# Designing a nanobody against a nuclear transport factor 2 family protein

The target is a nuclear transport factor 2 family protein from Alphaproteobacteria: MRRDAELLDAIQTYFDALYTCDLALFDRIFHPACSLFDADEGRITVDPIADYRAVIAKRVSPASRGQDREDDIILIDWLSEKAATVKVRLRIHANIFIDHLCFARGEEGWRIVAKVWHLESVRA

The starting nanobody, numbered sequentially along its chain: QLQLVESGGGLVQAGGSMRLSCAASGSGRHYTMGWHRQAPGKQRELVAAIYSGKAFYDDSVKGRFTISRDNTKNTVYLQMNSLKVEDTAVYYCAREDFYPFYQTYWGQGTQVTVSS

Predicted complex (target, then binder):
Amino acid sequence: MRRDAELLDAIQTYFDALYTCDLALFDRIFHPACSLFDADEGRITVDPIADYRAVIAKRVSPASRGQDREDDIILIDWLSEKAATVKVRLRIHANIFIDHLCFARGEEGWRIVAKVWHLESVRA
Amino acid sequence: QLQLVESGGGLVQAGGSMRLSCAASGSGRHYTMGWHRQAPGKQRELVAAIYSGKAFYDDSVKGRFTISRDNTKNTVYLQMNSLKVEDTAVYYCAREDFYPFYQTYWGQGTQVTVSS
Repeated sequence: MRRDAELLDAIQTYFDALYTCDLALFDRIFHPACSLFDADEGRITVDPIADYRAVIAKRVSPASRGQDREDDIILIDWLSEKAATVKVRLRIHANIFIDHLCFARGEEGWRIVAKVWHLESVRA
Repeated sequence: QLQLVESGGGLVQAGGSMRLSCAASGSGRHYTMGWHRQAPGKQRELVAAIYSGKAFYDDSVKGRFTISRDNTKNTVYLQMNSLKVEDTAVYYCAREDFYPFYQTYWGQGTQVTVSS
């Protein structure tokens, strides 16, 4: 599979994991050492991936509510053949999030090693 | 424990102004406060929301409505100017948590009636 196609498949897996809250997809796409960060409320908040996994396990998924998907790839910024920062936008319920996803490709494929997120807008 | 208490609704003539208030109890992070409205026979729709000092509006109310928050009173306001008959609805205050879990808390609603 071409490099571009593998990364695009990985990004799609990320979108699907959040839309469905499917833990198998989640575990496939997130590296165990990943952390999530945001600064929306003026302080840096850090969530290790294990804590976020517990959130996803209990979250009511957008899929269960039949919500329309609004997933967009805004930018793929290649660091090397095995590392890229991907900027995406996605809808989860009433919220439109914008993320920087740091992807790295190891022997098991592409995985997210860091995510910085921001609430961009509330869908009216 | 969480309570949302709306006030300020009533009858107003088209072109007039009205301010709704929503006193909230409770604390936390990563939630929006906002106003939804439901006209007879229609679905409840988001009117305006505020998150960390940033306001968001439905297109039908942009430029006429202003949402604001007084953190010292934990109160959210909706200033409604240039009111139109089509703004007639029950207005509901809402708190919408989005992290770690999605949960919506609703007020009881306050009627706004705009007469021609």

All structures and binding effects here are predicted by computer, not measured in a laboratory.

## CDR1 and CDR3

Design 1 makes the binder mutations T32V, F98I and Y99W. Thr32 grazes target Leu119 and Val122, Phe98 rests on target Asn95, Phe97, Trp117 and Leu119, and Tyr99 meets target Tyr52 and hydrogen-bonds to target Asp47. Is this a poorer binder than its parent, the starting nanobody?

Prediction: No, a better one, and it becomes the parent. Val32 settles against target Val122, Ile98 retains target Phe97 and Leu119, and Trp99 loses the hydrogen bond but adds target Val55. Binder Arg29 gains a salt bridge to target Asp47. A better hydrophobic fit may be responsible, though no mutation is isolated.

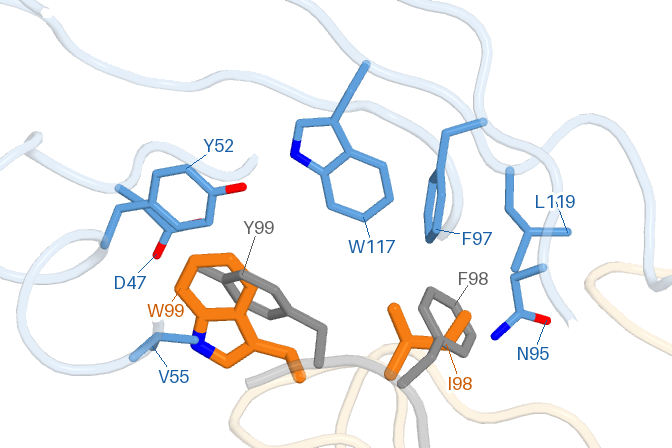
F98I and Y99W, with old side chains gray and new ones orange, beside target Asp47, Tyr52, Val55 and Phe97 in blue. In every panel, a dashed line is a polar contact in that particular model; the text counts only contacts that most of the models share.

Design 2 carries R29D, Y57I and Y102F. Arg29 pairs with target Asp47, Tyr57 has no stable contact, and Tyr102 lies against target Arg59, Ile92, His93 and Phe97. Would you label it gain, loss or neutral?

Prediction: Neutral, so the parent stays. Asp29 pairs with target Arg43 but approaches the like charge of target Glu41, effects that may cancel. Ile57 remains unengaged, and Phe102 keeps the same neighbours, suggesting that the ring supplies the packing.

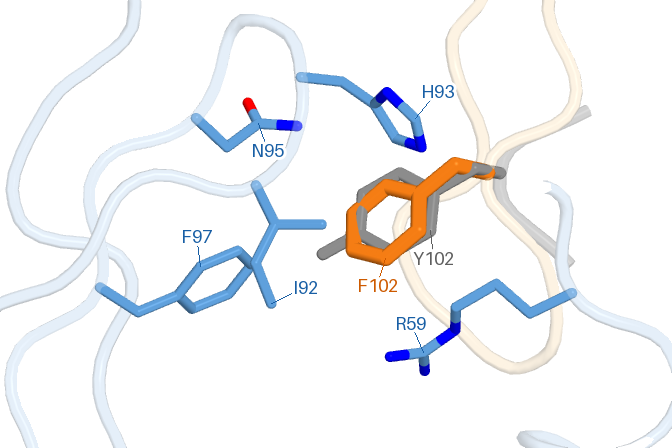
Y102F beside target Arg59, Ile92, His93 and Phe97.

## Around the target's acidic patch

Design 3 combines H30A, S52R and F56R. His30 hydrogen-bonds to target Asp38 and touches target Glu41 and Trp117, Ser52 bonds to the backbone of target Asp40, and Phe56 covers target Glu120 to Val122. Does it improve binding?

Prediction: No, a large regression. The binder cannot be placed reliably, so its new contacts are unknown. Losing two contacting rings is a possible cause.

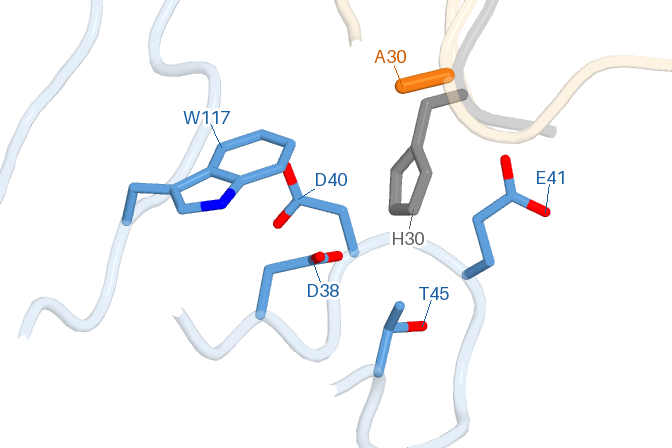
H30A near target Asp38, Glu41 and Trp117.

Design 4 makes V32I, Y51R and Y102A. Val32 touches target Val122, Tyr51 hydrogen-bonds to target Asp40 and leans on target Leu119, and Tyr102 sits against target Arg59 and Ile92. Does binding get worse or better?

Prediction: Much worse, most likely. Ile32 meets target Leu119, and Arg51 forms salt bridges with target Asp38, Asp40 and Glu41. However, binder His30 loses target Asp38, and Ala102 only brushes target His93. The added charge pairs apparently cannot repay these losses.

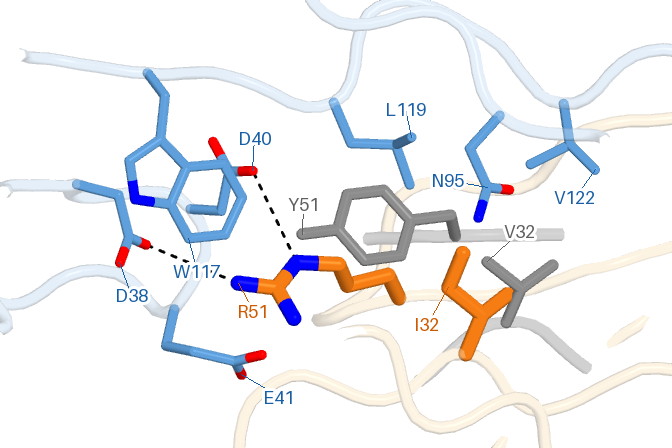
Y51R and V32I near target Asp38, Asp40, Glu41 and Leu119.

Design 5 brings Y31S, G53D and E96L. Tyr31 skims target Glu41, Gly53 has no lasting contact, and Glu96 hydrogen-bonds to target Asn95. What's the verdict?

Prediction: Favourable, with much better binding, and this becomes the parent. Ser31 still skims target Glu41, Asp53 finds no steady partner, and Leu96 only grazes target Asn95, so local contacts do not explain the gain. The effect may be indirect: binder Trp99 now also reaches target Leu36, Asp51 and Trp117, although binder Phe101 leaves target Val55.

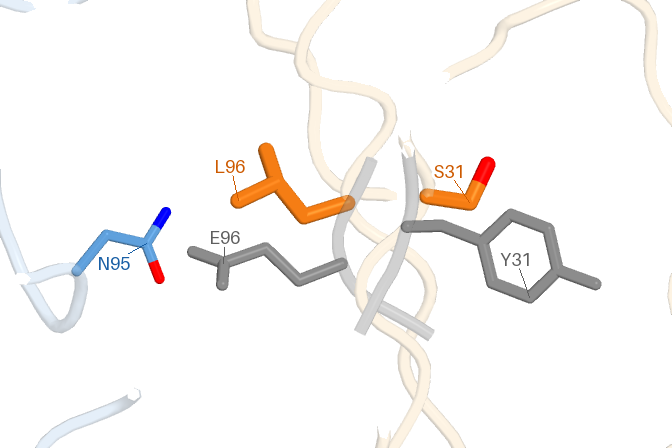
E96L and Y31S, with target Asn95.

## The target's helix, strands and adjoining loops

Design 6 carries Y51L, K54E and F101S. Tyr51 contacts target Asp40 and Leu119, Lys54 brushes target His118 and Glu120, and Phe101 rests on Ala54 and Lys58 of the target's helix. Is it a poorer binder than the parent?

Prediction: Yes, far poorer, with no dependable bound arrangement. Lost aromatic packing may contribute, as may repulsion between binder Glu54 and target Glu120.

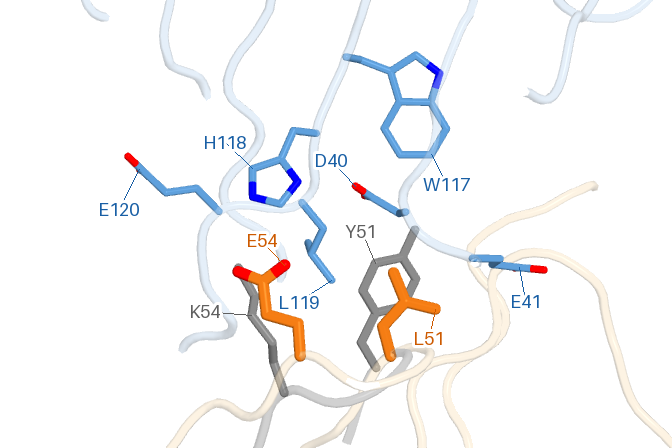
Y51L and K54E near target Asp40, Leu119 and Glu120.

Design 7 makes V32I, K54R and F101P. Val32 lightly touches target Asn95, Leu119 and Val122, Lys54 skims target His118 and Glu120, and Phe101 lies on the helix. Is this a gain, a loss or neutral?

Prediction: A large loss. Ile32 packs against target Leu119 and Val122, and Arg54 hydrogen-bonds to target His118 and the backbone of target Leu119 and Glu120. But Pro101 leaves the helix, and binder His30 and Trp99 shed contacts. Proline may distort CDR3 as well as removing the aromatic ring.

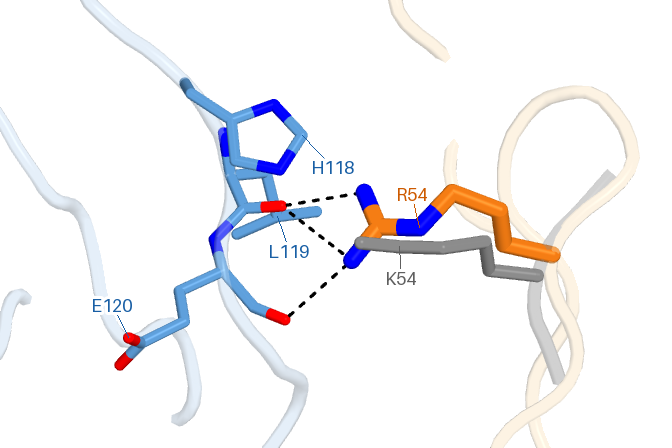
K54R beside target His118, Leu119 and Glu120.

Design 8 combines H30K, S52Q and Y102H. All three parent residues form hydrogen bonds: His30 to target Asp38 and Glu41, Ser52 to the backbone of target Asp40, and Tyr102 to target Asn95 and the backbone of target Ile92. Is it an improvement?

Prediction: No, a steep regression. Lys30 forms salt bridges with target Asp38 and Glu41, but Gln52 and His102 pack without the old hydrogen bonds, and binder Trp99 loses target Leu36, Asp51 and Trp117. Fit seems to matter more than opposite charge.

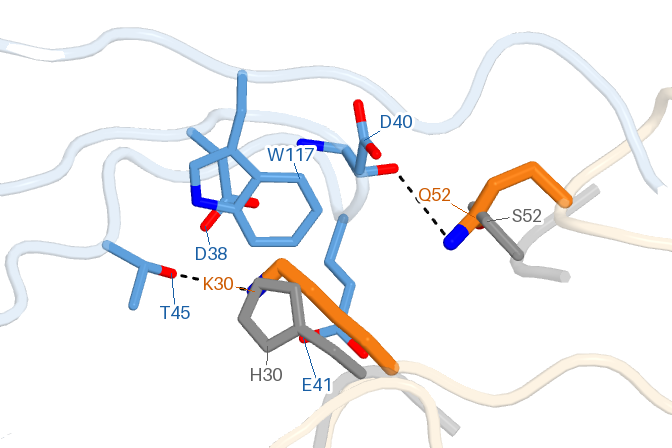
H30K and S52Q near target Asp38, Asp40 and Glu41.

Design 9 brings K54R, L96N and F101A. Lys54 grazes target His118 and Glu120, Leu96 grazes target Asn95, and Phe101 covers target Ala54 and Lys58. Can you tell whether binding gets worse or better?

Prediction: Worse, most likely. Arg54 bonds to the target strand again and Asn96 to target Asn95, but Ala101 reaches only target Lys58. With binder His30 and Trp99 also losing contacts, reduced packing probably outweighs the new bonds.

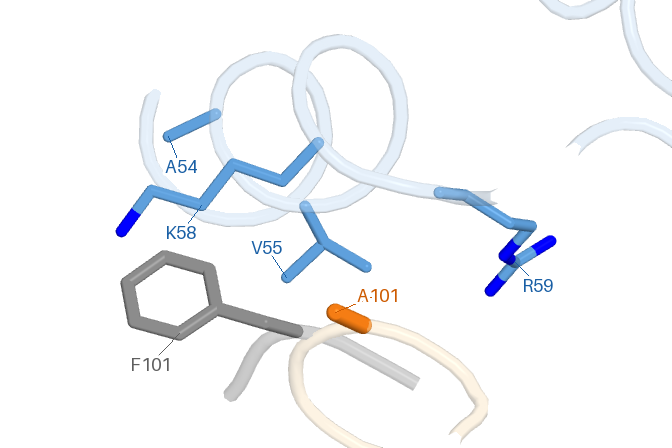
F101A beside target Ala54, Val55 and Lys58.

Design 10 makes K54R, I98W and F101P. Lys54 skims target His118 and Glu120, Ile98 touches target Phe97, and Phe101 rests on the helix. What's the verdict?

Prediction: Unfavourable, with much weaker binding. Arg54 repeats its bonds and Trp98 adds target Trp117, but Pro101 disengages and binder His30 loses packing against target Asp38 and Thr45. The resemblance to design 7 points to their shared mutations.

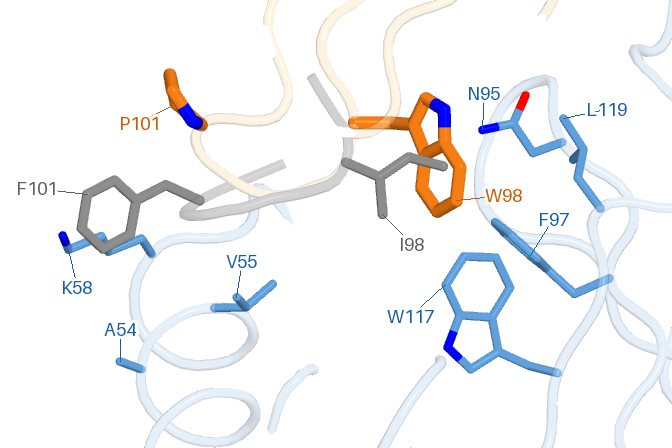
I98W and F101P near target Ala54, Lys58, Phe97 and Trp117.

## Across the loops to the target's C-terminal end

Design 11 carries H30Y, A49Y and F101W. His30 bonds to target Asp38 and Glu41, Ala49 touches target Val122, and Phe101 meets target Ala54 and Lys58. Does it bind more poorly than the parent?

Prediction: Yes, far more poorly, and no trustworthy complex emerges. All three side chains grow, so crowding is plausible.

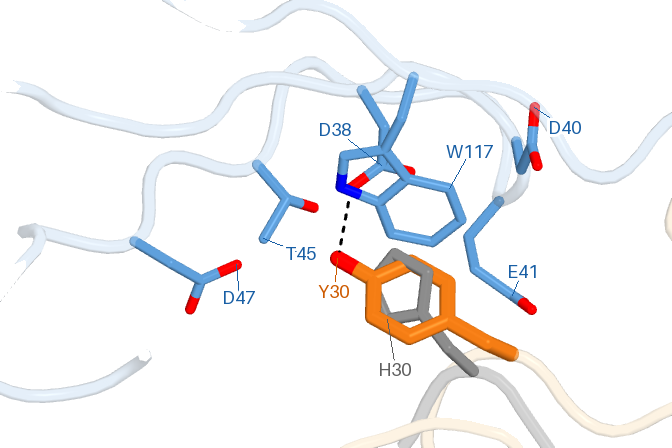
H30Y near target Asp38, Glu41, Thr45 and Trp117.

Design 12 combines F56M, F101P and Y102T. Phe56 lies along target Glu120 to Val122, Phe101 on the helix, and Tyr102 against target Arg59 and Ile92. Gain, loss or neutral?

Prediction: A heavy loss, with the binder's position uncertain. Removing three aromatic rings probably sacrifices too much packing surface.

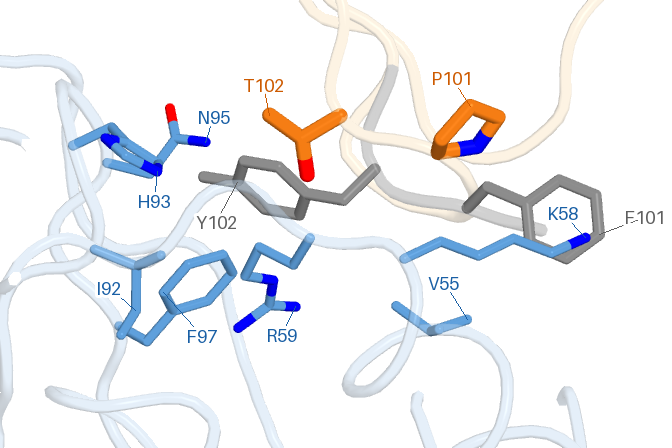
Y102T and F101P near target Lys58, Arg59 and Ile92.

Design 13 makes V32M, F56Q and D58W. Val32 brushes target Val122, Phe56 covers the strand ending there, and Asp58 touches target Ala124. Does binding improve?

Prediction: No, it falls sharply, and no contacts can be assigned with confidence. Polar Gln56 may replace a flat ring poorly, while the other side chains may be too bulky.

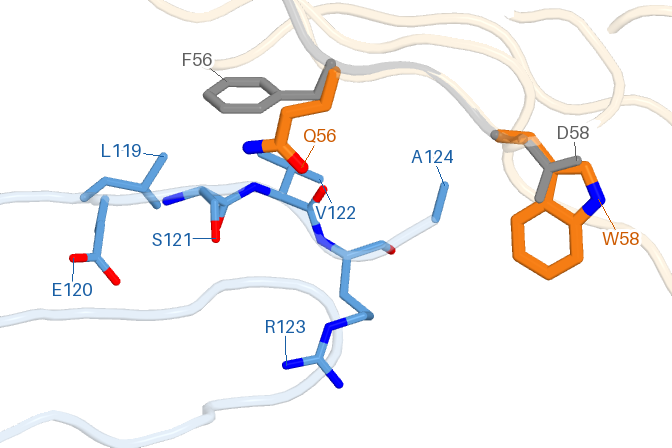
F56Q and D58W, overlaid on the parent's pose, near target Glu120, Val122 and Ala124.

## The acidic patch and neighbouring strand

Design 14 brings Y51R, Y57R and Y102M. Tyr51 bonds to target Asp40, Tyr57 has no steady partner, and Tyr102 bonds to target Ile92 and Asn95. Would you expect worse or better binding?

Prediction: Much worse, most likely, without a reliable placement. Flexible chains at binder positions 51 and 102 may not reproduce the shape of the rings.

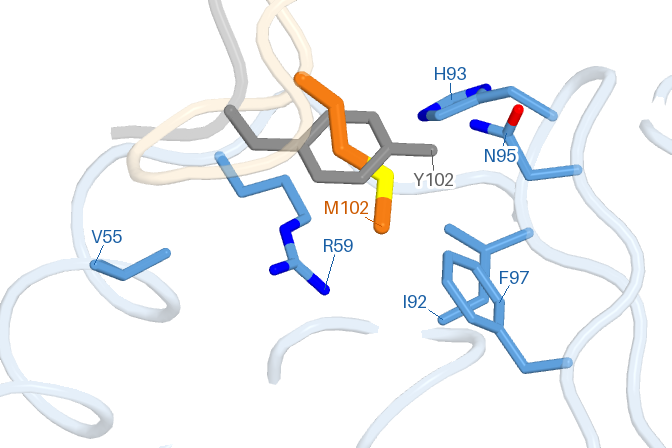
Y102M near target Arg59, Ile92 and Asn95.

Design 15 carries H30Y, K54R and I98F. His30 bonds to target Asp38 and Glu41, Lys54 grazes target His118 and Glu120, and Ile98 meets target Phe97. What's your verdict?

Prediction: Strongly unfavourable. Arg54 bonds to the strand, and Phe98 adds target Trp117 and Leu119. Yet Tyr30 loses the side-chain bond to target Glu41, binder Arg29 nears the like-charged target Arg43, and binder Trp99 loses target Leu36, Asp51 and Trp117. The larger residues may shift the loops.

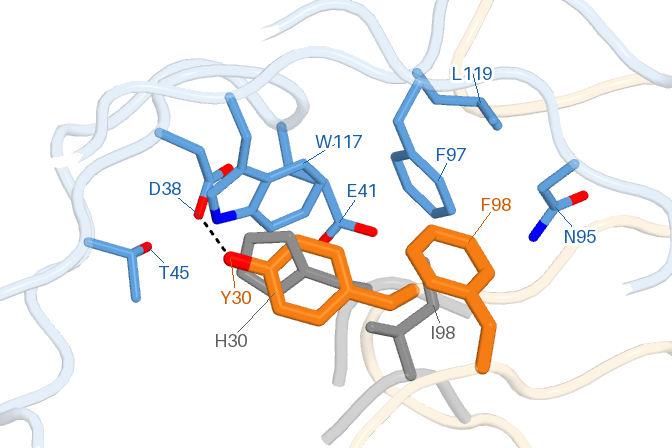
H30Y and I98F near target Asp38, Glu41, Phe97 and Trp117.

Design 16 makes Y51W, F56S and I98M. Tyr51 contacts target Asp40 and Leu119, Phe56 spans target Glu120 to Val122, and Ile98 touches target Phe97. Is it a poorer binder than the parent?

Prediction: Yes, much poorer. Trp51 and Ser56 hydrogen-bond to the target strand's backbone, and Met98 retains target Phe97. Losing Tyr51's bond to target Asp40 and Phe56's packing probably costs more than the new contacts return.

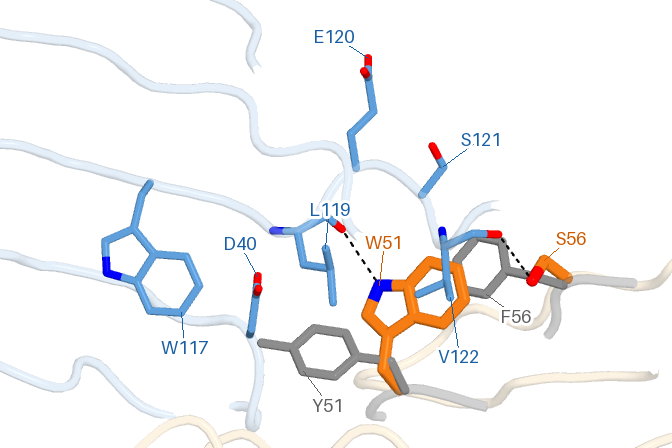
Y51W and F56S near target Asp40, Leu119, Ser121 and Val122.

## The whole interface

Design 5 is the best overall and is predicted to bind far better than the start. It carries Y31S, T32V, G53D, E96L, F98I and Y99W: QLQLVESGGGLVQAGGSMRLSCAASGSGRHSVMGWHRQAPGKQRELVAAIYSDKAFYDDSVKGRFTISRDNTKNTVYLQMNSLKVEDTAVYYCARLDIWPFYQTYWGQGTQVTVSS

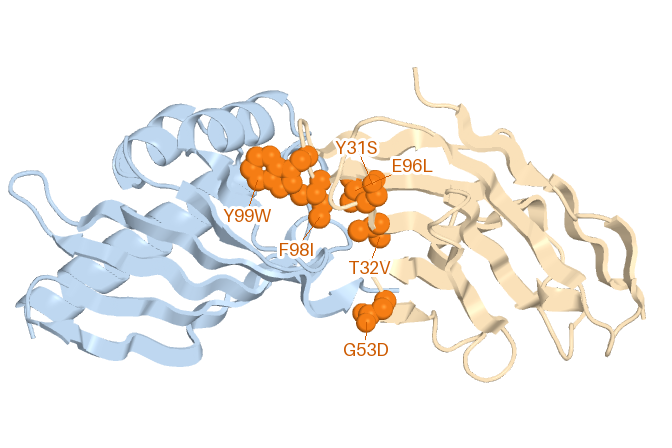
The final complex, with the target pale blue, the binder pale orange and the changed side chains as orange spheres.

Because mutations always come in groups, preferences at single positions are inferences. In CDR3, the predictions favor a broad Trp99 reaching the target's helix and strands, hydrophobic Ile98 against target Phe97, Phe101 on the helix, and tyrosine or perhaps phenylalanine at 102 beside target Arg59 and Ile92.

At the target's acidic residues, they favor hydrogen bonds from binder His30, Tyr51 and Ser52, with binder Arg29 paired to target Asp47. Along the target's C-terminal strand, they favor the binder's flat Phe56 and compact Val32 and Ala49.

The predictions disfavor designs that add positive charge at binder positions 30, 51, 52 or 54, put proline at 101, or remove the aromatic rings at 51, 56, 101 or 102. Extra salt bridges and hydrogen bonds are not expected to help when they come at the cost of this packing.